# Side-chain replacements in a nanobody modeled against TusB

The target is the sulfurtransferase complex subunit TusB from a Xanthomonadales bacterium.

Target sequence: MDSNLHLVLGSADSFDACRQFVRQGDAVLLADAGVMALAGDLTGFSSEVPLLALHADVAARGLLQRAQTLPVQLVDDAQWAELVTAHTHTLSWK

Starting nanobody (both chains are numbered sequentially): QVQLVESGGGVVQPGRSLRLSCAASGSNFRRLNMGWYRQAPGKQRELVASITWTGVFKNYADSVKGRFTISRDNSKNTMYLQMNSLKPEDTAVYYCYANNKLNQFDDPDDVEEYWGQGTQVTVSS

Co-folded model of the target and the binder:
Amino acid sequence: MDSNLHLVLGSADSFDACRQFVRQGDAVLLADAGVMALAGDLTGFSSEVPLLALHADVAARGLLQRAQTLPVQLVDDAQWAELVTAHTHTLSWK
Amino acid sequence: QVQLVESGGGVVQPGRSLRLSCAASGSNFRRLNMGWYRQAPGKQRELVASITWTGVFKNYADSVKGRFTISRDNSKNTMYLQMNSLKPEDTAVYYCYANNKLNQFDDPDDVEEYWGQGTQVTVSS
Repeated sequence: MDSNLHLVLGSADSFDACRQFVRQGDAVLLADAGVMALAGDLTGFSSEVPLLALHADVAARGLLQRAQTLPVQLVDDAQWAELVTAHTHTLSWK
Repeated sequence: QVQLVESGGGVVQPGRSLRLSCAASGSNFRRLNMGWYRQAPGKQRELVASITWTGVFKNYADSVKGRFTISRDNSKNTMYLQMNSLKPEDTAVYYCYANNKLNQFDDPDDVEEYWGQGTQVTVSS
């Protein structure tokens, strides 16, 4: 089955757009300015779609404490590469 | 209060398959990393397979790659180990393992670990 890795780079608005298209088997990775979605409202995001974020980008924006209260897995660059290889397609949201 | 209940162990002939299950009771299953360890007589306990709480990252011991598959079903609060092409050297007590580590950057002192009682898998030639 095709599966998408949704790479959210642009902002919390990019995450809001992305969340309308995620399906079972997909994953969402927040990076760069996209980690600002963690400061926003995650209500209603599927519990069946993994939500991940690059640790370095979360740390750089002072969001580590907030991330600890949210259902998000923090990952490094090696885990990002692994995510890409685990999905059929990578879709970017800016 | 996480409790792990294992099932699916038994005695099988080489080349056959078994499916181990580990049901977790408690409200935290979706936040649990899970895995299987095994210990054969005279050997140290070793990791067989693991899966993160998101289900995204899986790891396997070299000796089982291509033969064993770990998976999880959050709707049933259950982790599985599908063991195909079983060999006599797979004979061991298999232990369900879980922890509440959210990511690799957590303080290890804040991580809680849970173990099942173990289930015997015997592959007799």

All structures here are computed, and the effects on binding are estimates that no experiment has tested.

## F57Y

The starting nanobody is the first template. F57Y adds a hydroxyl to its CDR2 residue Phe57, which lies against the target's strand residues Leu52, Gln73 and Val75 and helix residues Gln79, Glu82 and Leu83.

The mutant is a poorer predicted binder. It cannot be placed reliably on TusB, so its contacts are unknown, but a hydroxyl may be hard to accommodate in this partly hydrophobic site.

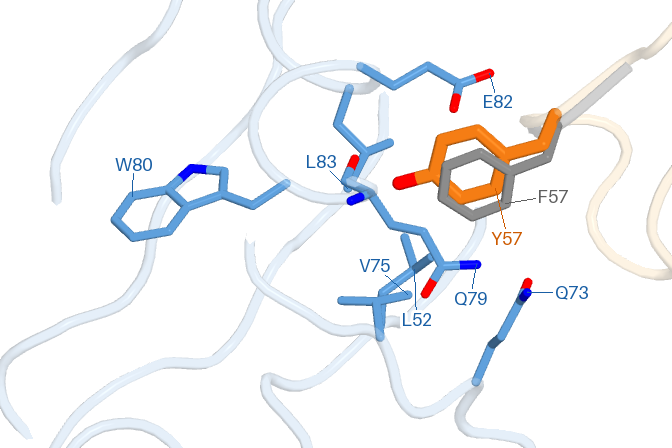
F57Y laid onto the template's pose near target Leu52, Val75, Gln79 and Leu83, with the old side chain gray, the new one orange and target residues blue. Throughout, dashed lines are the polar contacts of just the one model drawn; a bond that most other predictions lack is treated as absent in the text.

## V56I

The neighboring Val56 meets the target's Pro50, Leu52 and Leu83, and V56I enlarges it by one carbon.

This replacement is predicted to destabilize the complex, and no dependable binding mode emerges. Both side chains are hydrophobic and β-branched, which suggests that space is limited.

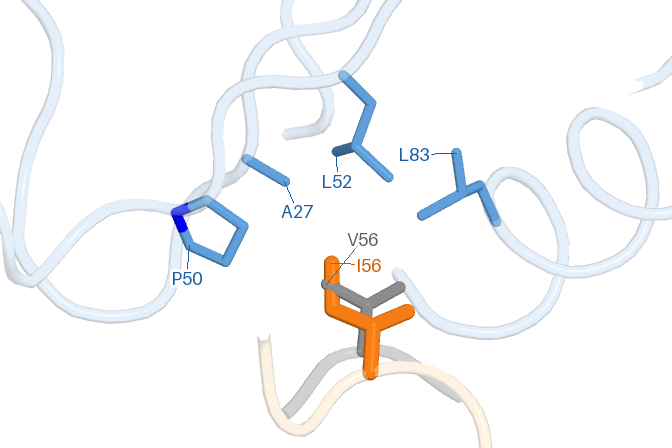
V56I with target Ala27, Pro50, Leu52 and Leu83.

## F57L

F57L puts a branched aliphatic group in place of the ring that reaches from the target's Leu52 to its Leu83.

The result is a far poorer predicted binder, whose placement is uncertain. Hydrophobicity alone seems insufficient: leucine probably cannot cover the surface that a flat ring does.

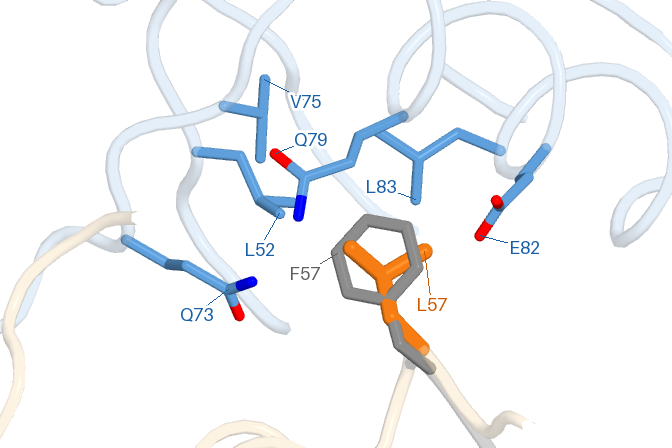
F57L with target Leu52, Gln73, Val75, Gln79, Glu82 and Leu83.

## F105Y and P108D

Both replacements fall in CDR3. Phe105 rests against the target's His55, Leu74, Val75 and Asp76, while Pro108 has no consistent partner on TusB.

Together they are predicted to stabilize the complex, and this mutant becomes the template. Tyr105 retains only target His55 and Leu74, Asp108 stays out of contact, and the nanobody's Gln104 loses its hydrogen bond to target Asp76. The contacts do not explain the gain, and neither replacement can be credited alone.

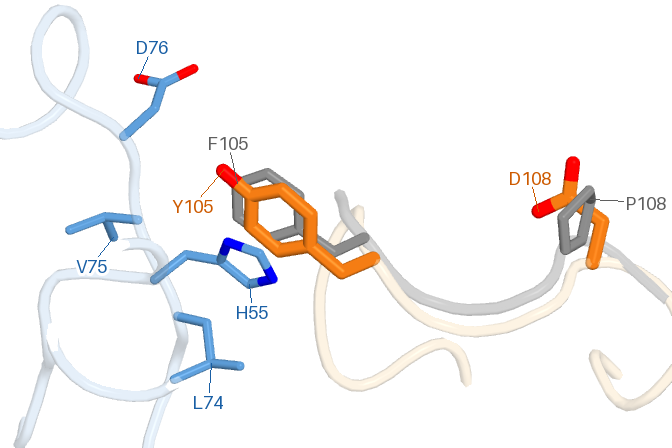
F105Y and P108D, shown with target His55, Leu74, Val75 and Asp76.

## R30K and D106Q

Arg30 in CDR1 forms a salt bridge with the target's Glu48 and a hydrogen bond to the backbone of its Ser47. Asp106 in CDR3 only grazes target Gln68.

Predicted binding is essentially unchanged, so the template stays. Lys30 just brushes target Ser47, Gln106 has no lasting contact, and the nanobody's Arg31 leaves target Pro71. The salt bridge may contribute little, as is common for exposed ion pairs, although the paired replacement could mask a loss.

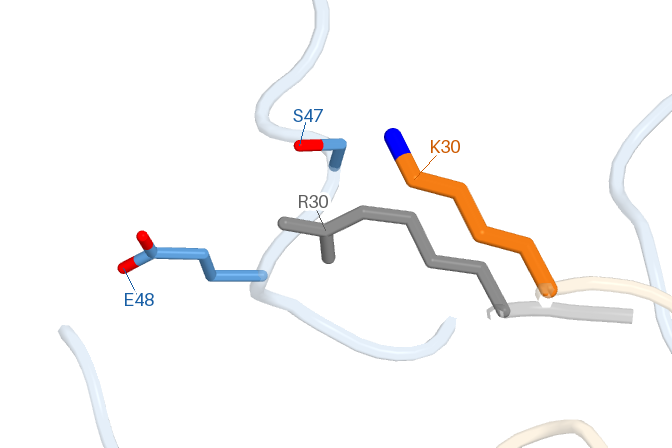
R30K with target Ser47 and Glu48.

## T54V

Thr54 in CDR2 sits against the target's Gln73 and hydrogen-bonds to it. T54V exchanges its hydroxyl for a methyl group.

The replacement is predicted to destabilize the complex. Valine still touches target Gln73 but cannot make the hydrogen bond. Since the shape hardly changes, the hydroxyl probably matters in this template.

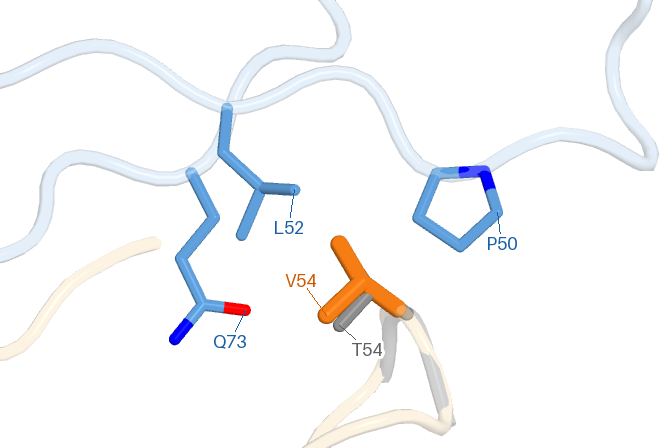
T54V with target Pro50, Leu52 and Gln73.

## T52N

T52N places an amide at CDR2 position 52, where threonine makes only slight contact with the target's Gln73.

The mutant is neither a better nor a poorer predicted binder, and it is set aside. Asn52 hydrogen-bonds to target Gln73, and the nanobody's Gln104 regains its bond to target Asp76. Such bonds may do little more than repay the cost of displacing water.

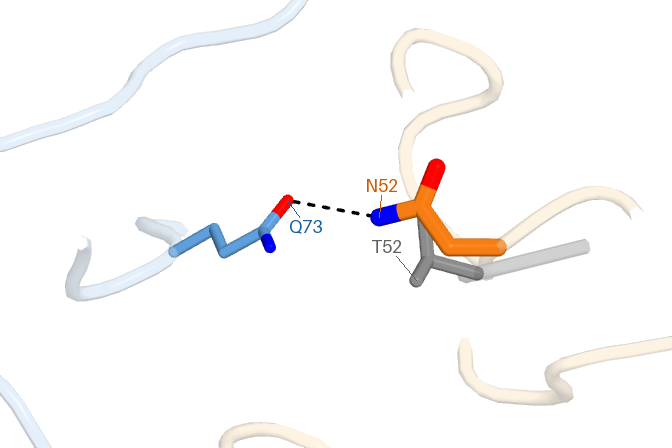
T52N with target Gln73.

## W53E and N103M

Trp53 in CDR2 covers the target's Pro71, Val72 and Gln73, and Asn103 in CDR3 leans on its Leu74. This mutant makes the first acidic and the second longer and nonpolar.

The pair is predicted to destabilize the complex severely, leaving no trustworthy arrangement to inspect. Trading a large ring for a charge beside proline and valine is a plausible cause, but methionine could also be responsible.

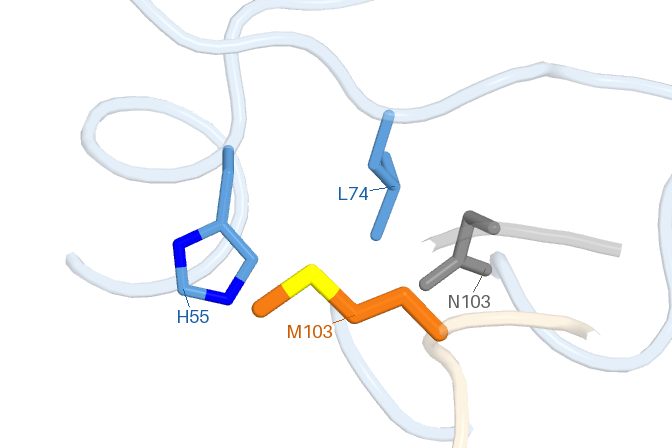
N103M laid onto the template's pose, with target His55 and Leu74.

## T52S and N99D

T52S trims a methyl from Thr52, at the fringe of the target's Gln73. N99D puts a charge on Asn99, a CDR3 residue without regular target contact.

Predicted stability stays about level, and the template is retained. Ser52 skims target Gln73 as threonine does and Asp99 remains off the interface, consistent with the lack of effect.

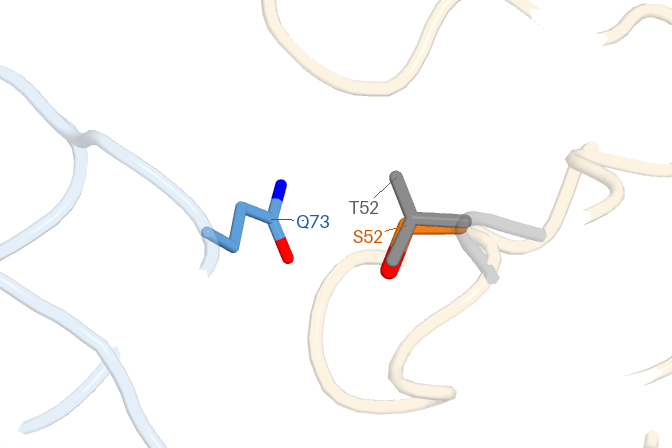
T52S with target Gln73.

## Q104R

Gln104 in CDR3 hydrogen-bonds to the target's Gln79. Q104R introduces a longer, positively charged side chain.

This mutant is a comparable predicted binder and is not carried forward. Arg104 keeps the bond to target Gln79 and adds a salt bridge with target Asp76. Desolvating the charges and ordering a flexible side chain may cancel the benefit.

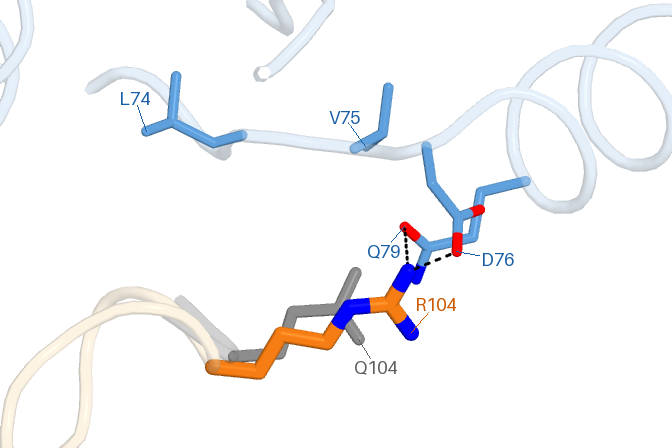
Q104R with target Leu74, Val75, Asp76 and Gln79.

## N103R

N103R brings arginine to the adjacent position, where the compact Asn103 contacts the target's Leu74.

A far poorer predicted binder results, with no well-defined position on TusB. A long, charged side chain probably fits badly against this leucine. A size limit would also be consistent with the earlier mutant containing Met103.

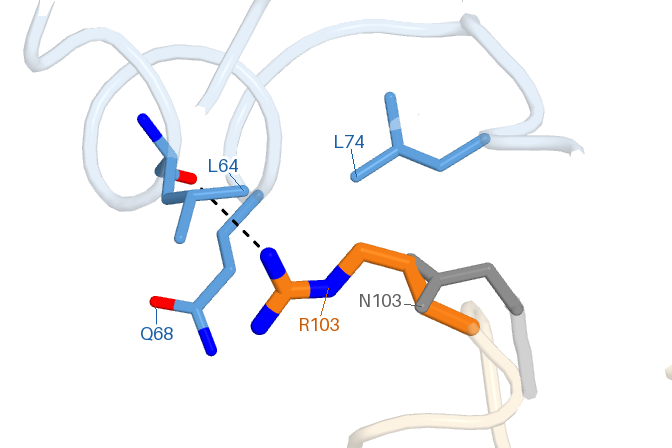
N103R with target Leu64, Gln68 and Leu74.

## R31K and T54Y

Arg31 in CDR1 lies along the target's Pro71, while Thr54 touches and hydrogen-bonds to its Gln73.

Replacing both is predicted to destabilize the complex. Lys31 hardly reaches target Pro71. Tyr54 leaves target Gln73 for Val49, Pro50 and Leu51 and bonds to the Pro71 backbone. Losing the Gln73 bond echoes T54V, though the lysine may share the blame.

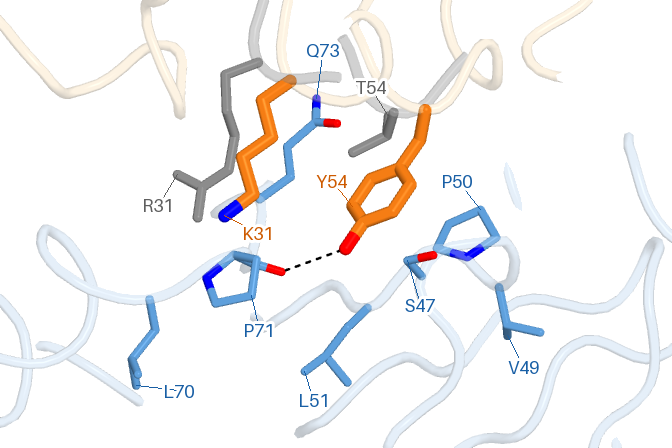
T54Y and R31K, with target residues including Val49, Pro50, Leu51, Pro71 and Gln73.

## Y105N

The ring of Tyr105 rests on the target's His55 and Leu74, and Y105N substitutes a small amide for it.

The mutant is a poorer predicted binder. Asn105 keeps only a marginal contact with target His55, suggesting that the ring's coverage of both residues is valuable.

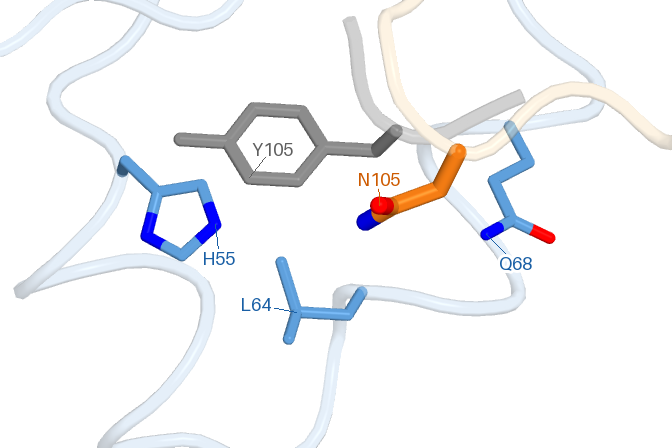
Y105N, with the template laid onto the mutant's pose, near target His55, Leu64 and Gln68.

## L102R

Leu102 in CDR3 scarcely reaches Gln68 on a target helix. L102R lengthens the side chain and gives it a positive charge.

This replacement is predicted to stabilize the complex, making the mutant the new template. Arg102 settles against target Gln68, and the nanobody's Gln104 recovers its bond to target Asp76. That bond also returns with T52N without benefit, so arginine's reach toward a polar surface is the likelier explanation.

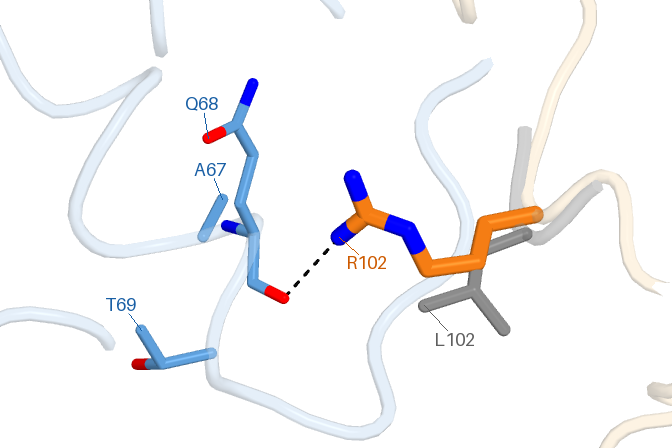
L102R with target Ala67, Gln68 and Thr69.

## F57R

F57R puts a flexible cation in place of the ring that contacts the target's Leu52, Val75 and Leu83, along with its Gln73, Gln79 and Glu82.

The predicted destabilization is large, and the mutant finds no convincing docking position. Although target Glu82 offers an opposite charge, that apparently cannot make up for the ring's nonpolar packing.

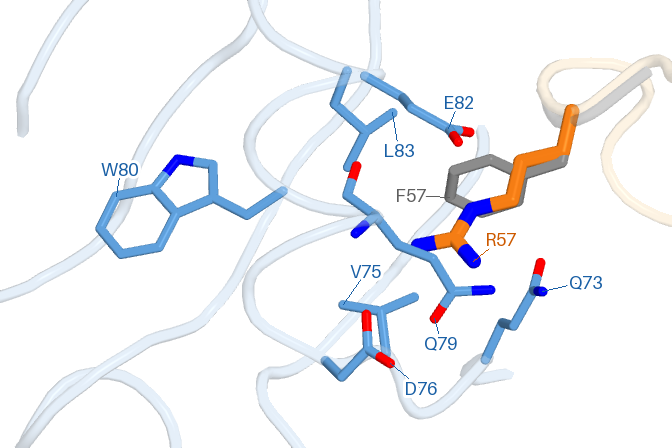
F57R laid onto the template's pose, with target residues including Val75, Gln79, Glu82 and Leu83.

## Y105F

Y105F restores the original phenylalanine where Tyr105 meets the target's His55 and Leu74.

Predicted binding is about the same, so tyrosine stays. Phe105 keeps both contacts and adds target Val75 and Asp76. Taken with Y105N, this suggests that the ring matters more than its hydroxyl. It also casts doubt on tyrosine as the source of the earlier paired gain, although the template has since changed.

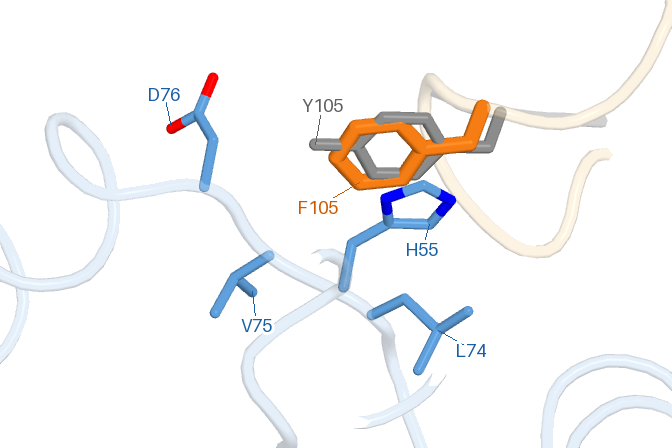
Y105F with target His55, Leu74, Val75 and Asp76.

## W53F

W53F shrinks the aromatic side chain that spans the target's Pro71, Val72 and Gln73.

The mutant is a poorer predicted binder. Phe53 no longer reaches target Pro71, and the nanobody's Tyr105 loses target Leu74. Its Arg31 gains a bond to the backbone of target Thr69 and its Thr52 fits closer to target Gln73, but these seem not to compensate for the indole's breadth.

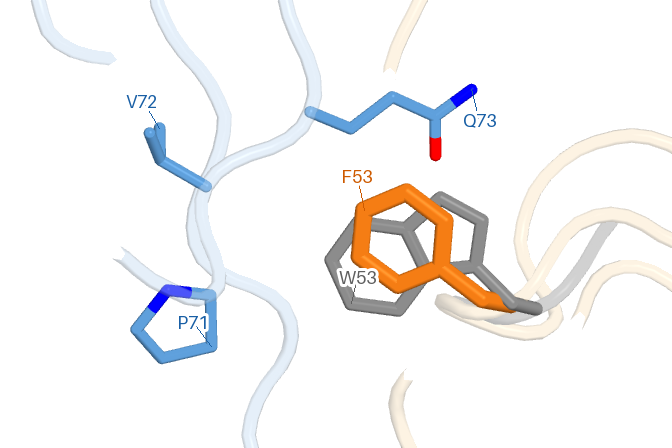
W53F with target Pro71, Val72 and Gln73.

## F57Y on the Arg102 template

F57Y is now made alongside Arg102, Tyr105 and Asp108. Phe57 still contacts the target's Leu52, Gln73, Val75, Gln79, Glu82 and Leu83.

Again the replacement is predicted to destabilize the complex. This time the contacts can be read: Tyr57 bonds to the backbone of target Gln79 but loses Glu82 and Leu83. The hydroxyl appears to shift the ring, costing more in packing than the bond returns.

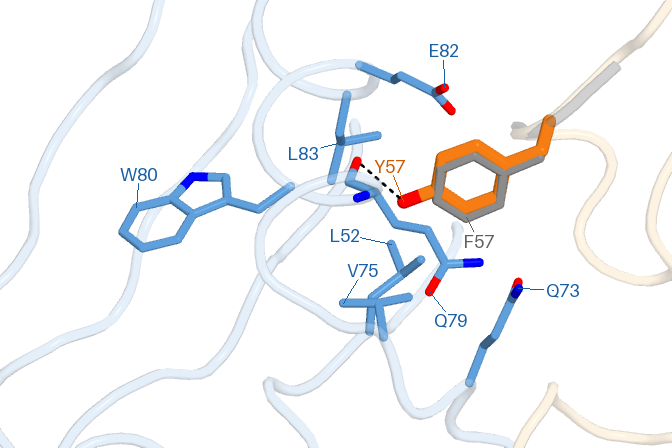
F57Y with target residues including Leu52, Val75, Gln79, Glu82 and Leu83.

## T52D

T52D puts a carboxylate where Thr52 lightly touches the target's Gln73.

The mutant is a better predicted binder and becomes the template. Asp52 hydrogen-bonds to target Gln73, as does the backbone of the nanobody's Arg102. Meanwhile, the nanobody's Thr54 gives up its bond to that glutamine and its Phe57 loses contact with it. Asn52 also bonds to target Gln73, without a gain in an earlier template, so the benefit may come from a stronger, charged acceptor or from this rearrangement.

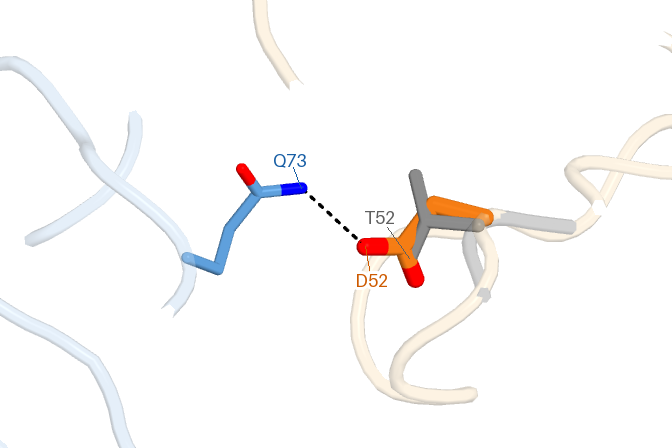
T52D with target Gln73.

## The resulting nanobody

The best design carries T52D, L102R, F105Y and P108D. It is a far better predicted binder than the starting nanobody, though its interface is modeled with only moderate confidence.

Final sequence: QVQLVESGGGVVQPGRSLRLSCAASGSNFRRLNMGWYRQAPGKQRELVASIDWTGVFKNYADSVKGRFTISRDNSKNTMYLQMNSLKPEDTAVYYCYANNKRNQYDDDDDVEEYWGQGTQVTVSS

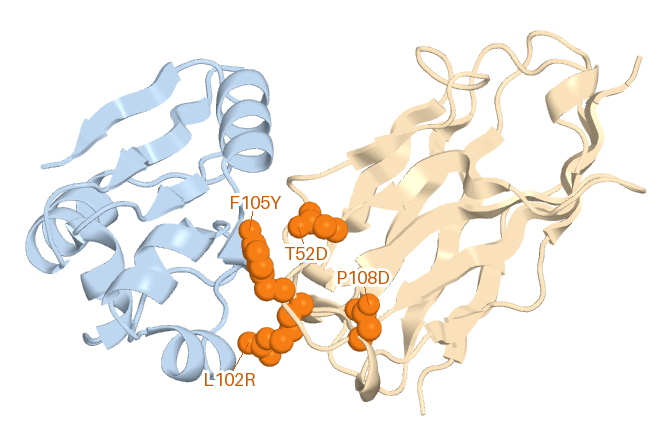
The whole final complex, with TusB pale blue, the nanobody pale orange and side chains that differ from the start as orange spheres.

## What the predictions favor against TusB

The predictions favor three aromatic anchors on the nanobody: phenylalanine at 57 against target Leu52, Val75 and Leu83, tryptophan at 53 across target Pro71 to Gln73, and tyrosine or phenylalanine at 105 on target His55 and Leu74. Compact neighbors suit the site, with Val56 by target Pro50 and Leu83, and Asn103 by target Leu74.

Among polar residues, the models prefer aspartate at 52 and threonine at 54 beside target Gln73, though threonine's hydrogen bond is absent from the final complex. They also favor arginine at 102, which in that complex lies against target Gln68 and bonds to the backbone of Gln68 and Leu70. Position 104 accepts glutamine or arginine facing target Asp76 and Gln79, and the role of the nanobody's Asp108 remains unresolved.

The predictions argue against shrinking the anchors, placing a hydroxyl or positive charge at 57, enlarging 56, making 54 nonpolar or putting arginine at 103. An added hydrogen bond or salt bridge does not by itself ensure better predicted binding.